A lone tryptophan, set in a helix among many charged side chains, distinguishes this site on a putative TetR-family transcriptional regulator from Actinoplanes. The binder is a nanobody. All structures and binding changes here come from computation, not experiment.

Target: MPRVSQDQLDARRHEILSAARACFARFGYEGATVRRLEEATGMSRGAIFHHFRDKESLFLAVAEDDAATMVETVTRNGLVQVMRDLLERAGNSEGDTAGWLGTQLEVAHRLRTDPAFAKRWSERSAAIADATRERLERQRDAGVLRQDVPVEVLTQFLELAYDGLVLHLATGRPPGELARVLDLVEEAVRRH

Starting nanobody: QVQLVESGGGLVQAGGSLKVSCAASGRTYVPPAMAWFRQAPGKEREFVSGIRIDGITYYADSVKGRFTISRDNTKNTVSLQMDSLKPEDTAVYYCAATNFPFSGSGSLSEFDYWGQGTQVTVSS

The predicted pose of the binder on its target:
Amino acid sequence: MPRVSQDQLDARRHEILSAARACFARFGYEGATVRRLEEATGMSRGAIFHHFRDKESLFLAVAEDDAATMVETVTRNGLVQVMRDLLERAGNSEGDTAGWLGTQLEVAHRLRTDPAFAKRWSERSAAIADATRERLERQRDAGVLRQDVPVEVLTQFLELAYDGLVLHLATGRPPGELARVLDLVEEAVRRH
Amino acid sequence: QVQLVESGGGLVQAGGSLKVSCAASGRTYVPPAMAWFRQAPGKEREFVSGIRIDGITYYADSVKGRFTISRDNTKNTVSLQMDSLKPEDTAVYYCAATNFPFSGSGSLSEFDYWGQGTQVTVSS
Repeated sequence: MPRVSQDQLDARRHEILSAARACFARFGYEGATVRRLEEATGMSRGAIFHHFRDKESLFLAVAEDDAATMVETVTRNGLVQVMRDLLERAGNSEGDTAGWLGTQLEVAHRLRTDPAFAKRWSERSAAIADATRERLERQRDAGVLRQDVPVEVLTQFLELAYDGLVLHLATGRPPGELARVLDLVEEAVRRH
Repeated sequence: QVQLVESGGGLVQAGGSLKVSCAASGRTYVPPAMAWFRQAPGKEREFVSGIRIDGITYYADSVKGRFTISRDNTKNTVSLQMDSLKPEDTAVYYCAATNFPFSGSGSLSEFDYWGQGTQVTVSS
């Protein structure tokens, strides 16, 4: 049964999205010109924009693909561990993590001025929030989560910490004591 | 810190099959991507196959149709089923993992954690 061809198409799509992500990270949103996207993906502009319509849609597809991985990672490891991983990767000068975060910051103004962009962005954020809340509920059922604060409040606490970490790393601030800050974040949600 | 331990290597005749497995330590941490690389004597380490935490798989052209990667996120293991083995598949097979989304490009620099390797030898 040739399910293999659909799996191959899915893998090809994700390879293209990852190459585009690296392009956005390296050059920023505006600097990721059509020519640079062709070079990074190995596809002609016609092929790229047949699949993704335009550069904004490609960027959003990249962000949505990144979120799909993040949802599973939050489900399995928790949002605090995702923050620790992000901090470790952002310190790697050869990686594209800091550049990708900077590109996300570069386009953030669109949240106020472009309702379609904002909607797709908020949907990816909601998926991550739902995964975070569900994991916290499992931790409460397991007796390791503090009992005196509603899960909804703890979810927002972790999201705020995550957003703050992203801003810190995207603006190039030194990591300072962030690893220890994340220890405090984790402790704040645990049962004492 | 993630430690990776490979198992299942060995000697097999051409045309045969072998399965290698890799367990990630720290039982609660599940890497966002895991992969197999291989290195034959005198050659550079090359990408064989990778798998994301959400199940998307990637294969080098030289192994497509013969090798199948799978992972069990509950047991935190990745496996590579190798069928129709050829002498040129002889190599040390390395398990790799990353805490970063995997591009599918097979670049060594995308992977942060490496196992010690397991020898696979395919005889004529």

Numbering runs sequentially along each chain, without an antibody scheme. Each round mutates the parent sequence, the best nanobody so far. Residues belong to the nanobody unless marked as the target's.

## Round 1

True or false: the R52G/D112V variant binds less tightly than the parent sequence?

Result: True, predicted binding is far weaker. Two salt bridges are removed, from CDR2's R52 to target D65 and from CDR3's D112 to target R89. The variant cannot be placed reliably, and either loss could be responsible.

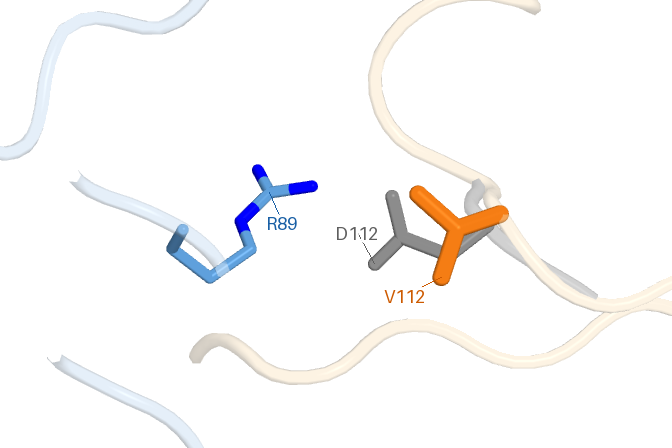
D112V is overlaid on the parent pose beside target R89, with the old side chain gray, the new orange and the target blue. Here and below, any dashes link polar atoms that lie close in one sampled model; some don't hold up in repeat predictions, and the text doesn't count them.

## Round 2

How do Y29S and S103Y alter recognition of the target?

Result: Predicted recognition worsens greatly, leaving no dependable pose. Y29 in CDR1 rests against target N77, Q81 and D85, hydrogen-bonding to the last, and serine probably cannot span that patch. Tyrosine also adds bulk where CDR3's S103 grazes target E15 and S18.

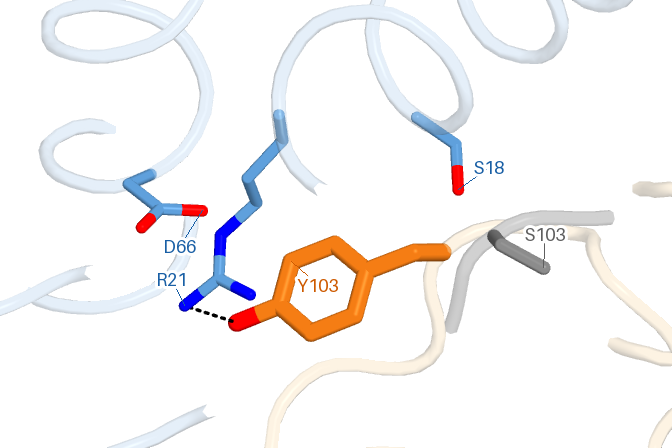
S103Y appears with target S18, R21 and D66.

## Round 3

Would P101G be preferred over the parent sequence?

Result: No, the parent is predicted to bind far better. P101 in CDR3 only brushes target D66, so contacts do not explain this. Proline's rigidity may hold the loop in shape.

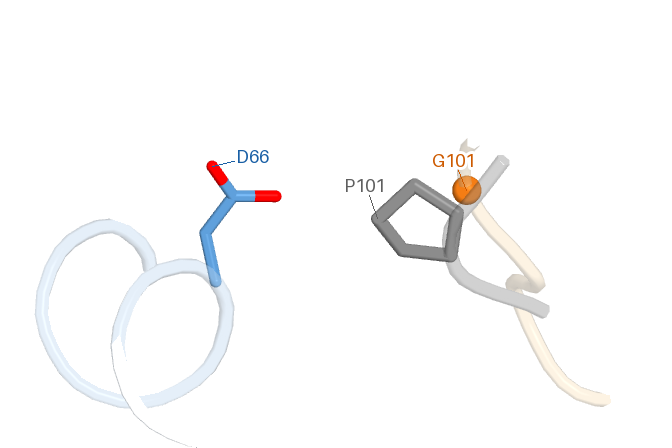
P101G is overlaid on the parent pose near target D66.

## Round 4

Which way does binding move with S103Y and Y113K?

Result: Steeply downward, in a prediction with no trustworthy pose. Lysine replaces the CDR3 tyrosine that hydrogen-bonds to target E88. Its charge might suit that glutamate, but the accompanying ring at 103 obscures its individual effect.

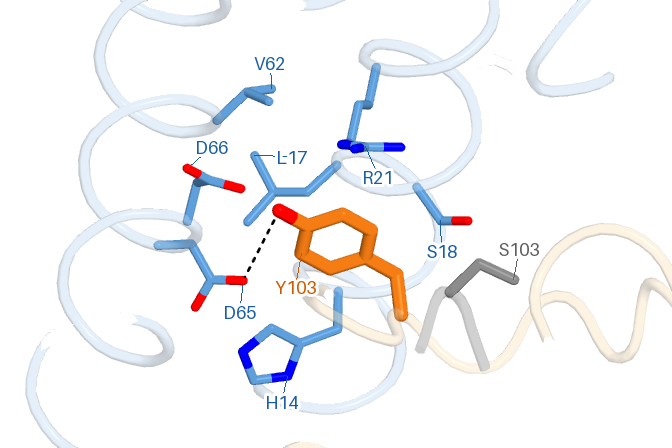
S103Y appears with target residues including H14, S18, R21 and D65.

## Round 5

Can you work out how Y29H and R52T affect recognition?

Result: Predicted recognition suffers badly. Threonine cannot reproduce R52's salt bridge to target D65, and histidine may not reach target D85 as tyrosine does. The variant's own contacts are uncertain.

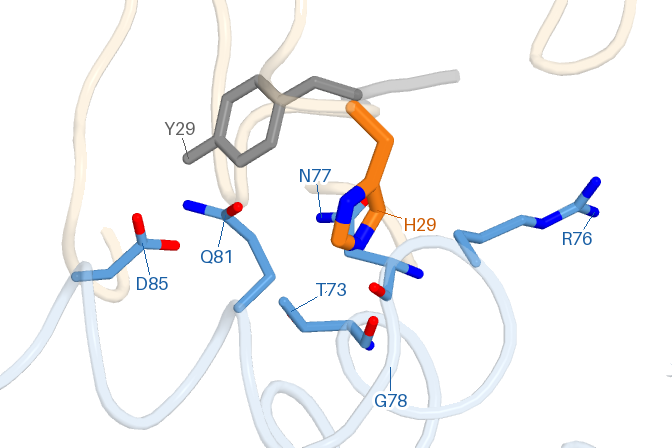
Y29H is overlaid on the parent pose near target N77, Q81 and D85.

## Round 6

True or false: Y29S with S103F loosens binding?

Result: True, modelled binding is much weaker, with no settled pose. Again a ring leaves target N77, Q81 and D85 while another arrives at 103, so the effects remain entangled.

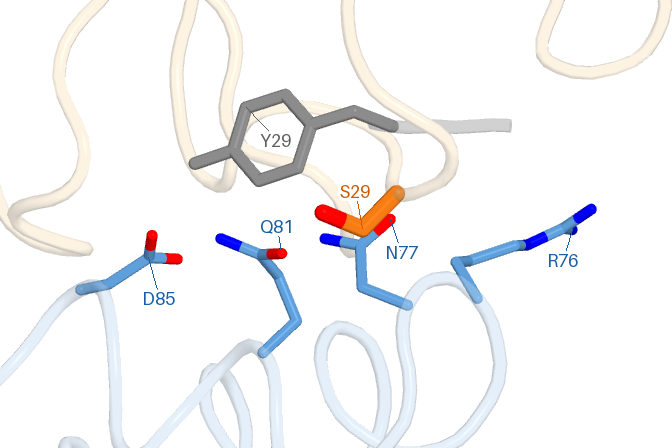
Y29S is overlaid on the parent pose near target R76, N77, Q81 and D85.

## Round 7

What do T57F and N99E do to recognition?

Result: Computed recognition worsens sharply. T57 in CDR2 merely skims target A11, whereas CDR3's N99 contacts target D85 and hydrogen-bonds to target E88. Those acids may repel glutamate, though no reliable pose confirms it.

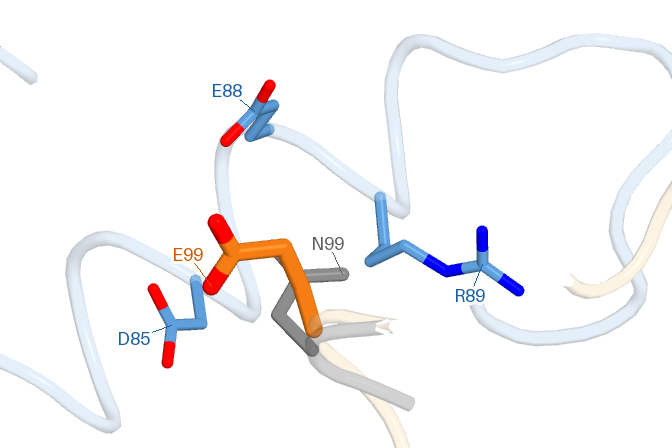
N99E is overlaid on the parent pose beside target D85, E88 and R89.

## Round 8

Would R52K with N99Q engage the target better than the parent sequence?

Result: No, the prediction strongly favors the parent and leaves the variant's placement unclear. Both mutations conserve chemical character, suggesting that the bonds to target D65, T69 or E88 depend on side-chain shape and reach.

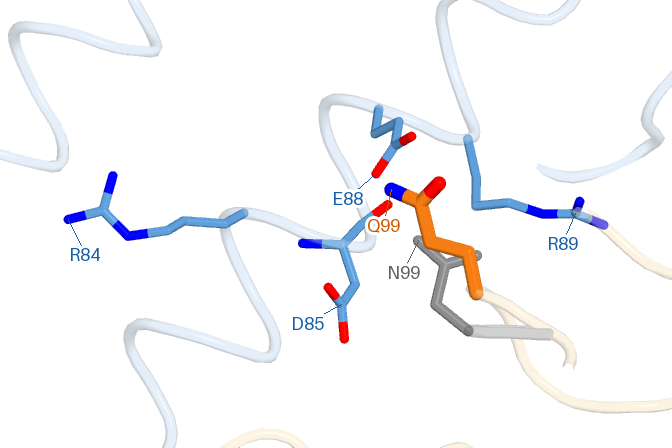
N99Q is overlaid on the parent pose near target R84, D85, E88 and R89.

## Round 9

In which direction do R52N and F102R move binding?

Result: Far downward, as modelled, with no convincing pose. Asparagine lacks the charge to pair with target D65, while arginine adds charge where CDR3's F102 lightly meets target S18.

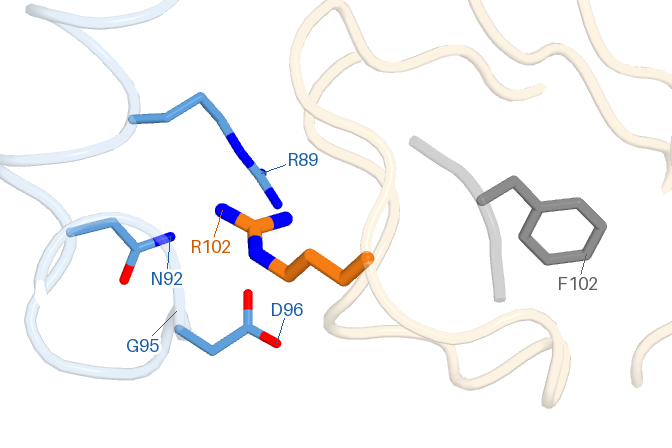
F102R is overlaid on the parent pose near target R89, N92 and D96.

## Round 10

What effect would you expect from I53F and E110Y?

Result: Predicted recognition suffers heavily, and the pose is doubtful. I53 in CDR2 nestles against target E72 and R76, where a ring may not fit. Tyrosine also removes a CDR3 negative charge at the fringe of target R89.

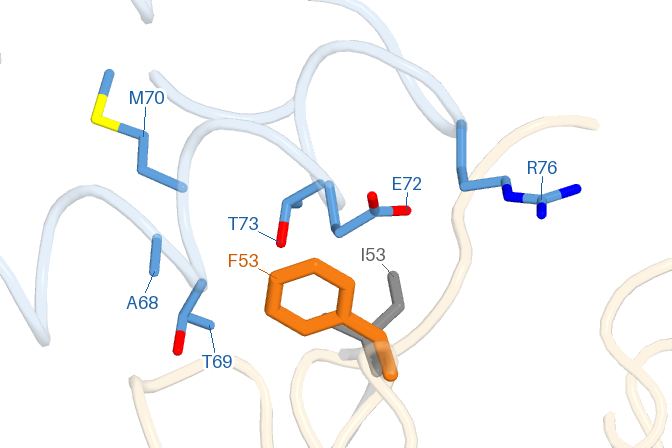
I53F is overlaid on the parent pose near target T69, E72 and R76.

## Round 11

True or false: N99G binds less tightly than the parent sequence?

Result: False; predicted binding is roughly equal. Glycine gives up the hydrogen bond to target E88, and the nanobody shifts. R52 loses target D65 and T69, while R27 gains a possibly compensating salt bridge to target E186. The starting nanobody remains the parent sequence.

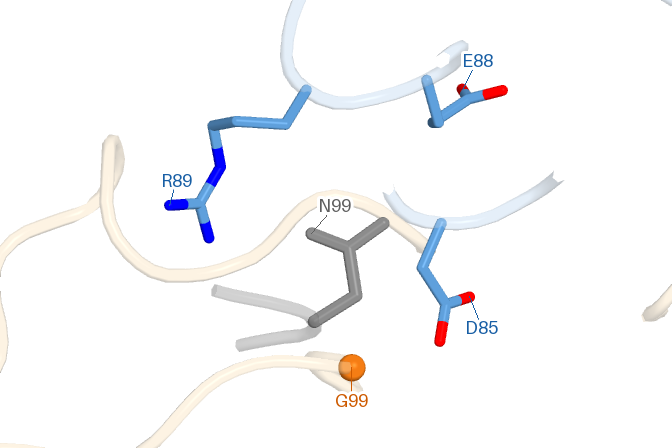
N99G appears with target D85, E88 and R89.

## Round 12

How does S103M alter recognition?

Result: Predicted recognition improves, and S103M joins the parent sequence. Like serine, methionine only grazes target S18, so the contacts offer no explanation.

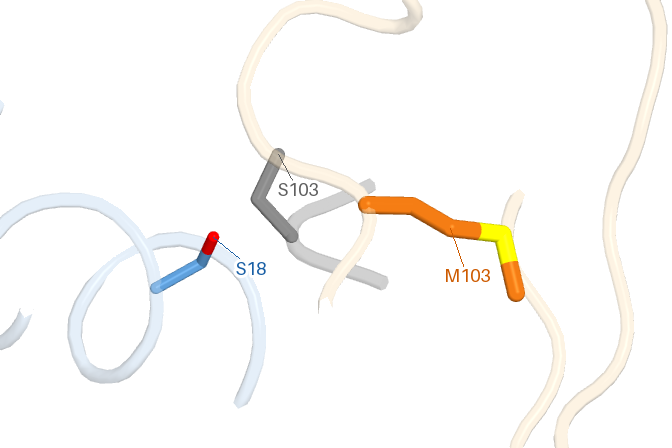
S103M appears beside target S18.

## Round 13

Would Y58L with D112E be preferred over the parent sequence?

Result: No; neither is predicted to bind better, so the parent stays. Glutamate keeps the salt bridge to target R89, suggesting that either acid serves. In CDR2, leucine trades tyrosine's contact with target H14 for a faint touch on target S18.

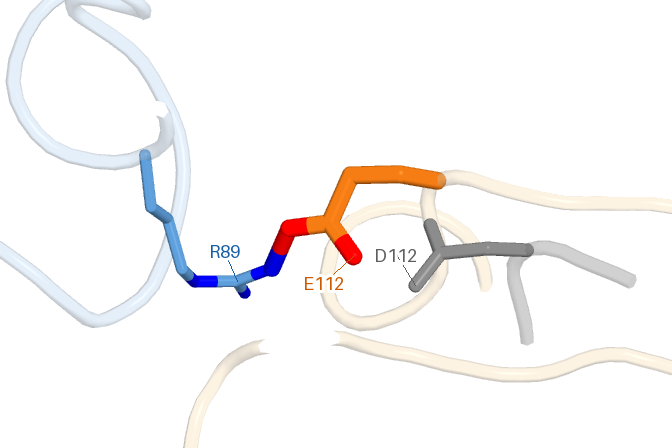
D112E appears beside target R89.

## Round 14

Which way does binding go with D54N and F100W?

Result: Upward: predicted binding improves, and both mutations are kept. In CDR2, asparagine removes a negative charge near target D65, lies against target A68 and hydrogen-bonds to target T69. In CDR3, the larger ring leaves target R21, retains target R89 and reaches the target's L86, T97 and W100. Nearby, F102 gains target Y162, and M103 gains target A25 and F59. Reduced repulsion and broader hydrophobic contact may both contribute.

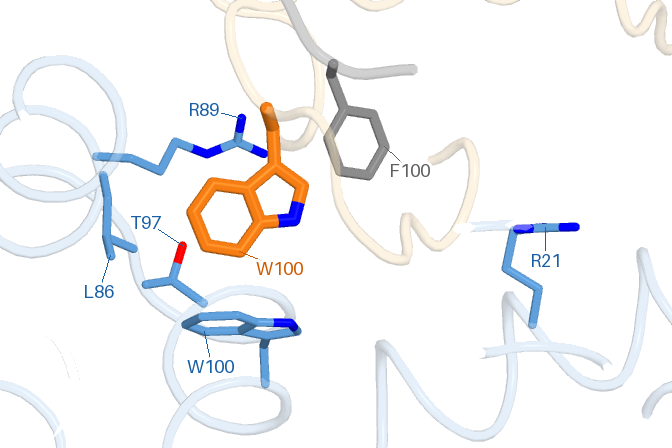
F100W appears with the target's R21, L86, R89, T97 and W100.

## Round 15

Can you anticipate how N54S and S105G affect recognition?

Result: Predicted recognition suffers, and both are dropped. Serine at 54 preserves the contacts with target A68 and T69. Glycine in CDR3, however, loses S105's contact with target A22 and its hydrogen bonds to target D96, making it the likelier cause.

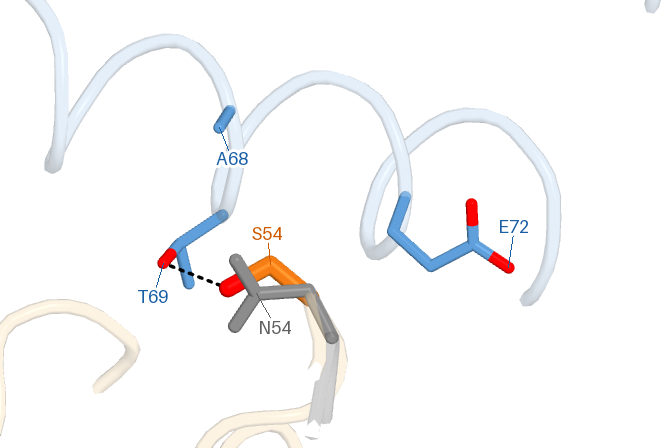
N54S appears with target A68, T69 and E72.

## Round 16

True or false: Y58D with S105T weakens binding?

Result: False; computed binding is about equal, and the parent stays. Aspartate loses Y58's hydrogen bond to target R21. Threonine loses the bonds to target D96 but still meets target A22, hinting that filling this space matters more than those bonds.

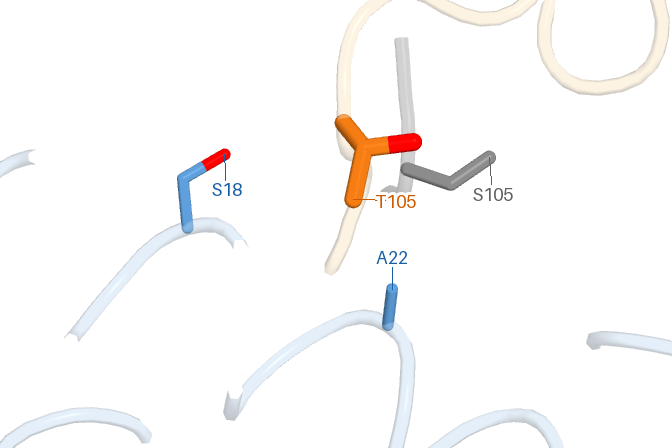
S105T appears near target S18 and A22, with the parent overlaid on the new pose.

## Round 17

How do T98V and N99G change recognition?

Result: Predicted recognition improves, and both CDR3 mutations are kept. Valine replaces threonine's hydrogen bond to target R89 with nonpolar contact, while glycine surrenders the bond to target E88. The nanobody shifts: N54 moves from target A68 and T69 to target E72, Y29 gains contact with target D85, and I56 with target H14. N99G alone is neutral in round 11, so the gain may reflect valine, the pairing or the intervening mutations.

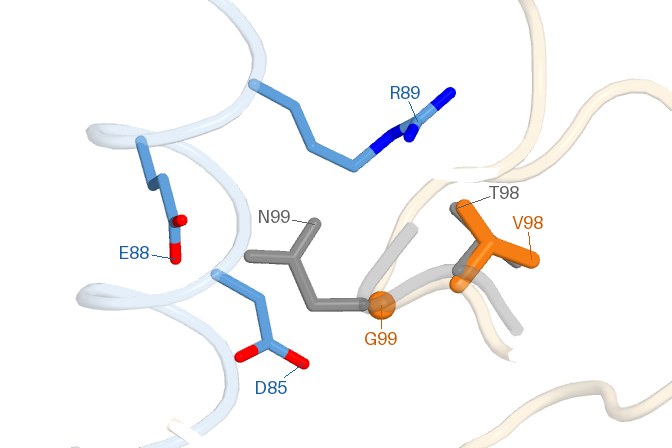
T98V and N99G appear with target D85, E88 and R89.

## What the target wants

The best design carries D54N, T98V, N99G, F100W and S103M. It is predicted to bind far better than the start, with a confidently modelled interface.

Final nanobody: QVQLVESGGGLVQAGGSLKVSCAASGRTYVPPAMAWFRQAPGKEREFVSGIRINGITYYADSVKGRFTISRDNTKNTVSLQMDSLKPEDTAVYYCAAVGWPFMGSGSLSEFDYWGQGTQVTVSS

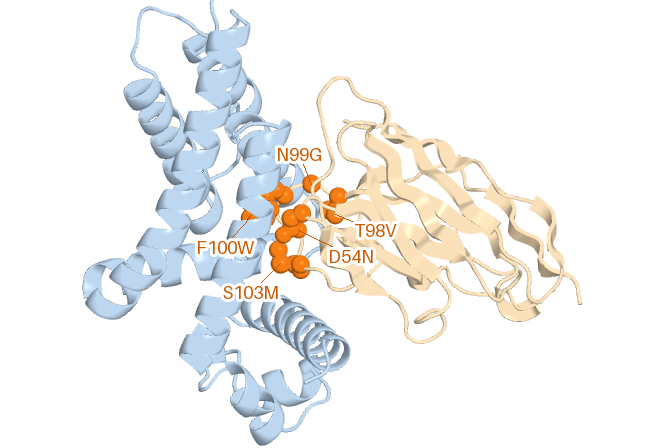
The final complex shows the target in pale blue, the nanobody in pale orange and the mutated side chains as orange spheres.

The predictions favor a hydrophobic CDR3 centre. Tryptophan at 100 reaches target M70 and V82 and, with P101 and M103, gathers around the target's own W100. Valine at 98 leans on target R89, with glycine beside it.

Around that centre, they favor tyrosine at 29 for target D85, arginine at 52 for target D65, isoleucine at 53 for target E72 and R76, a neutral polar residue at 54, an acid at 112 for target R89, and tyrosine at 113 for target E88.

They disfavor glycine at 101 most clearly. On the less certain evidence of paired mutations, they also discourage shrinking 29, replacing R52, rings at 53 or 103, glutamate at 99 and glycine at 105.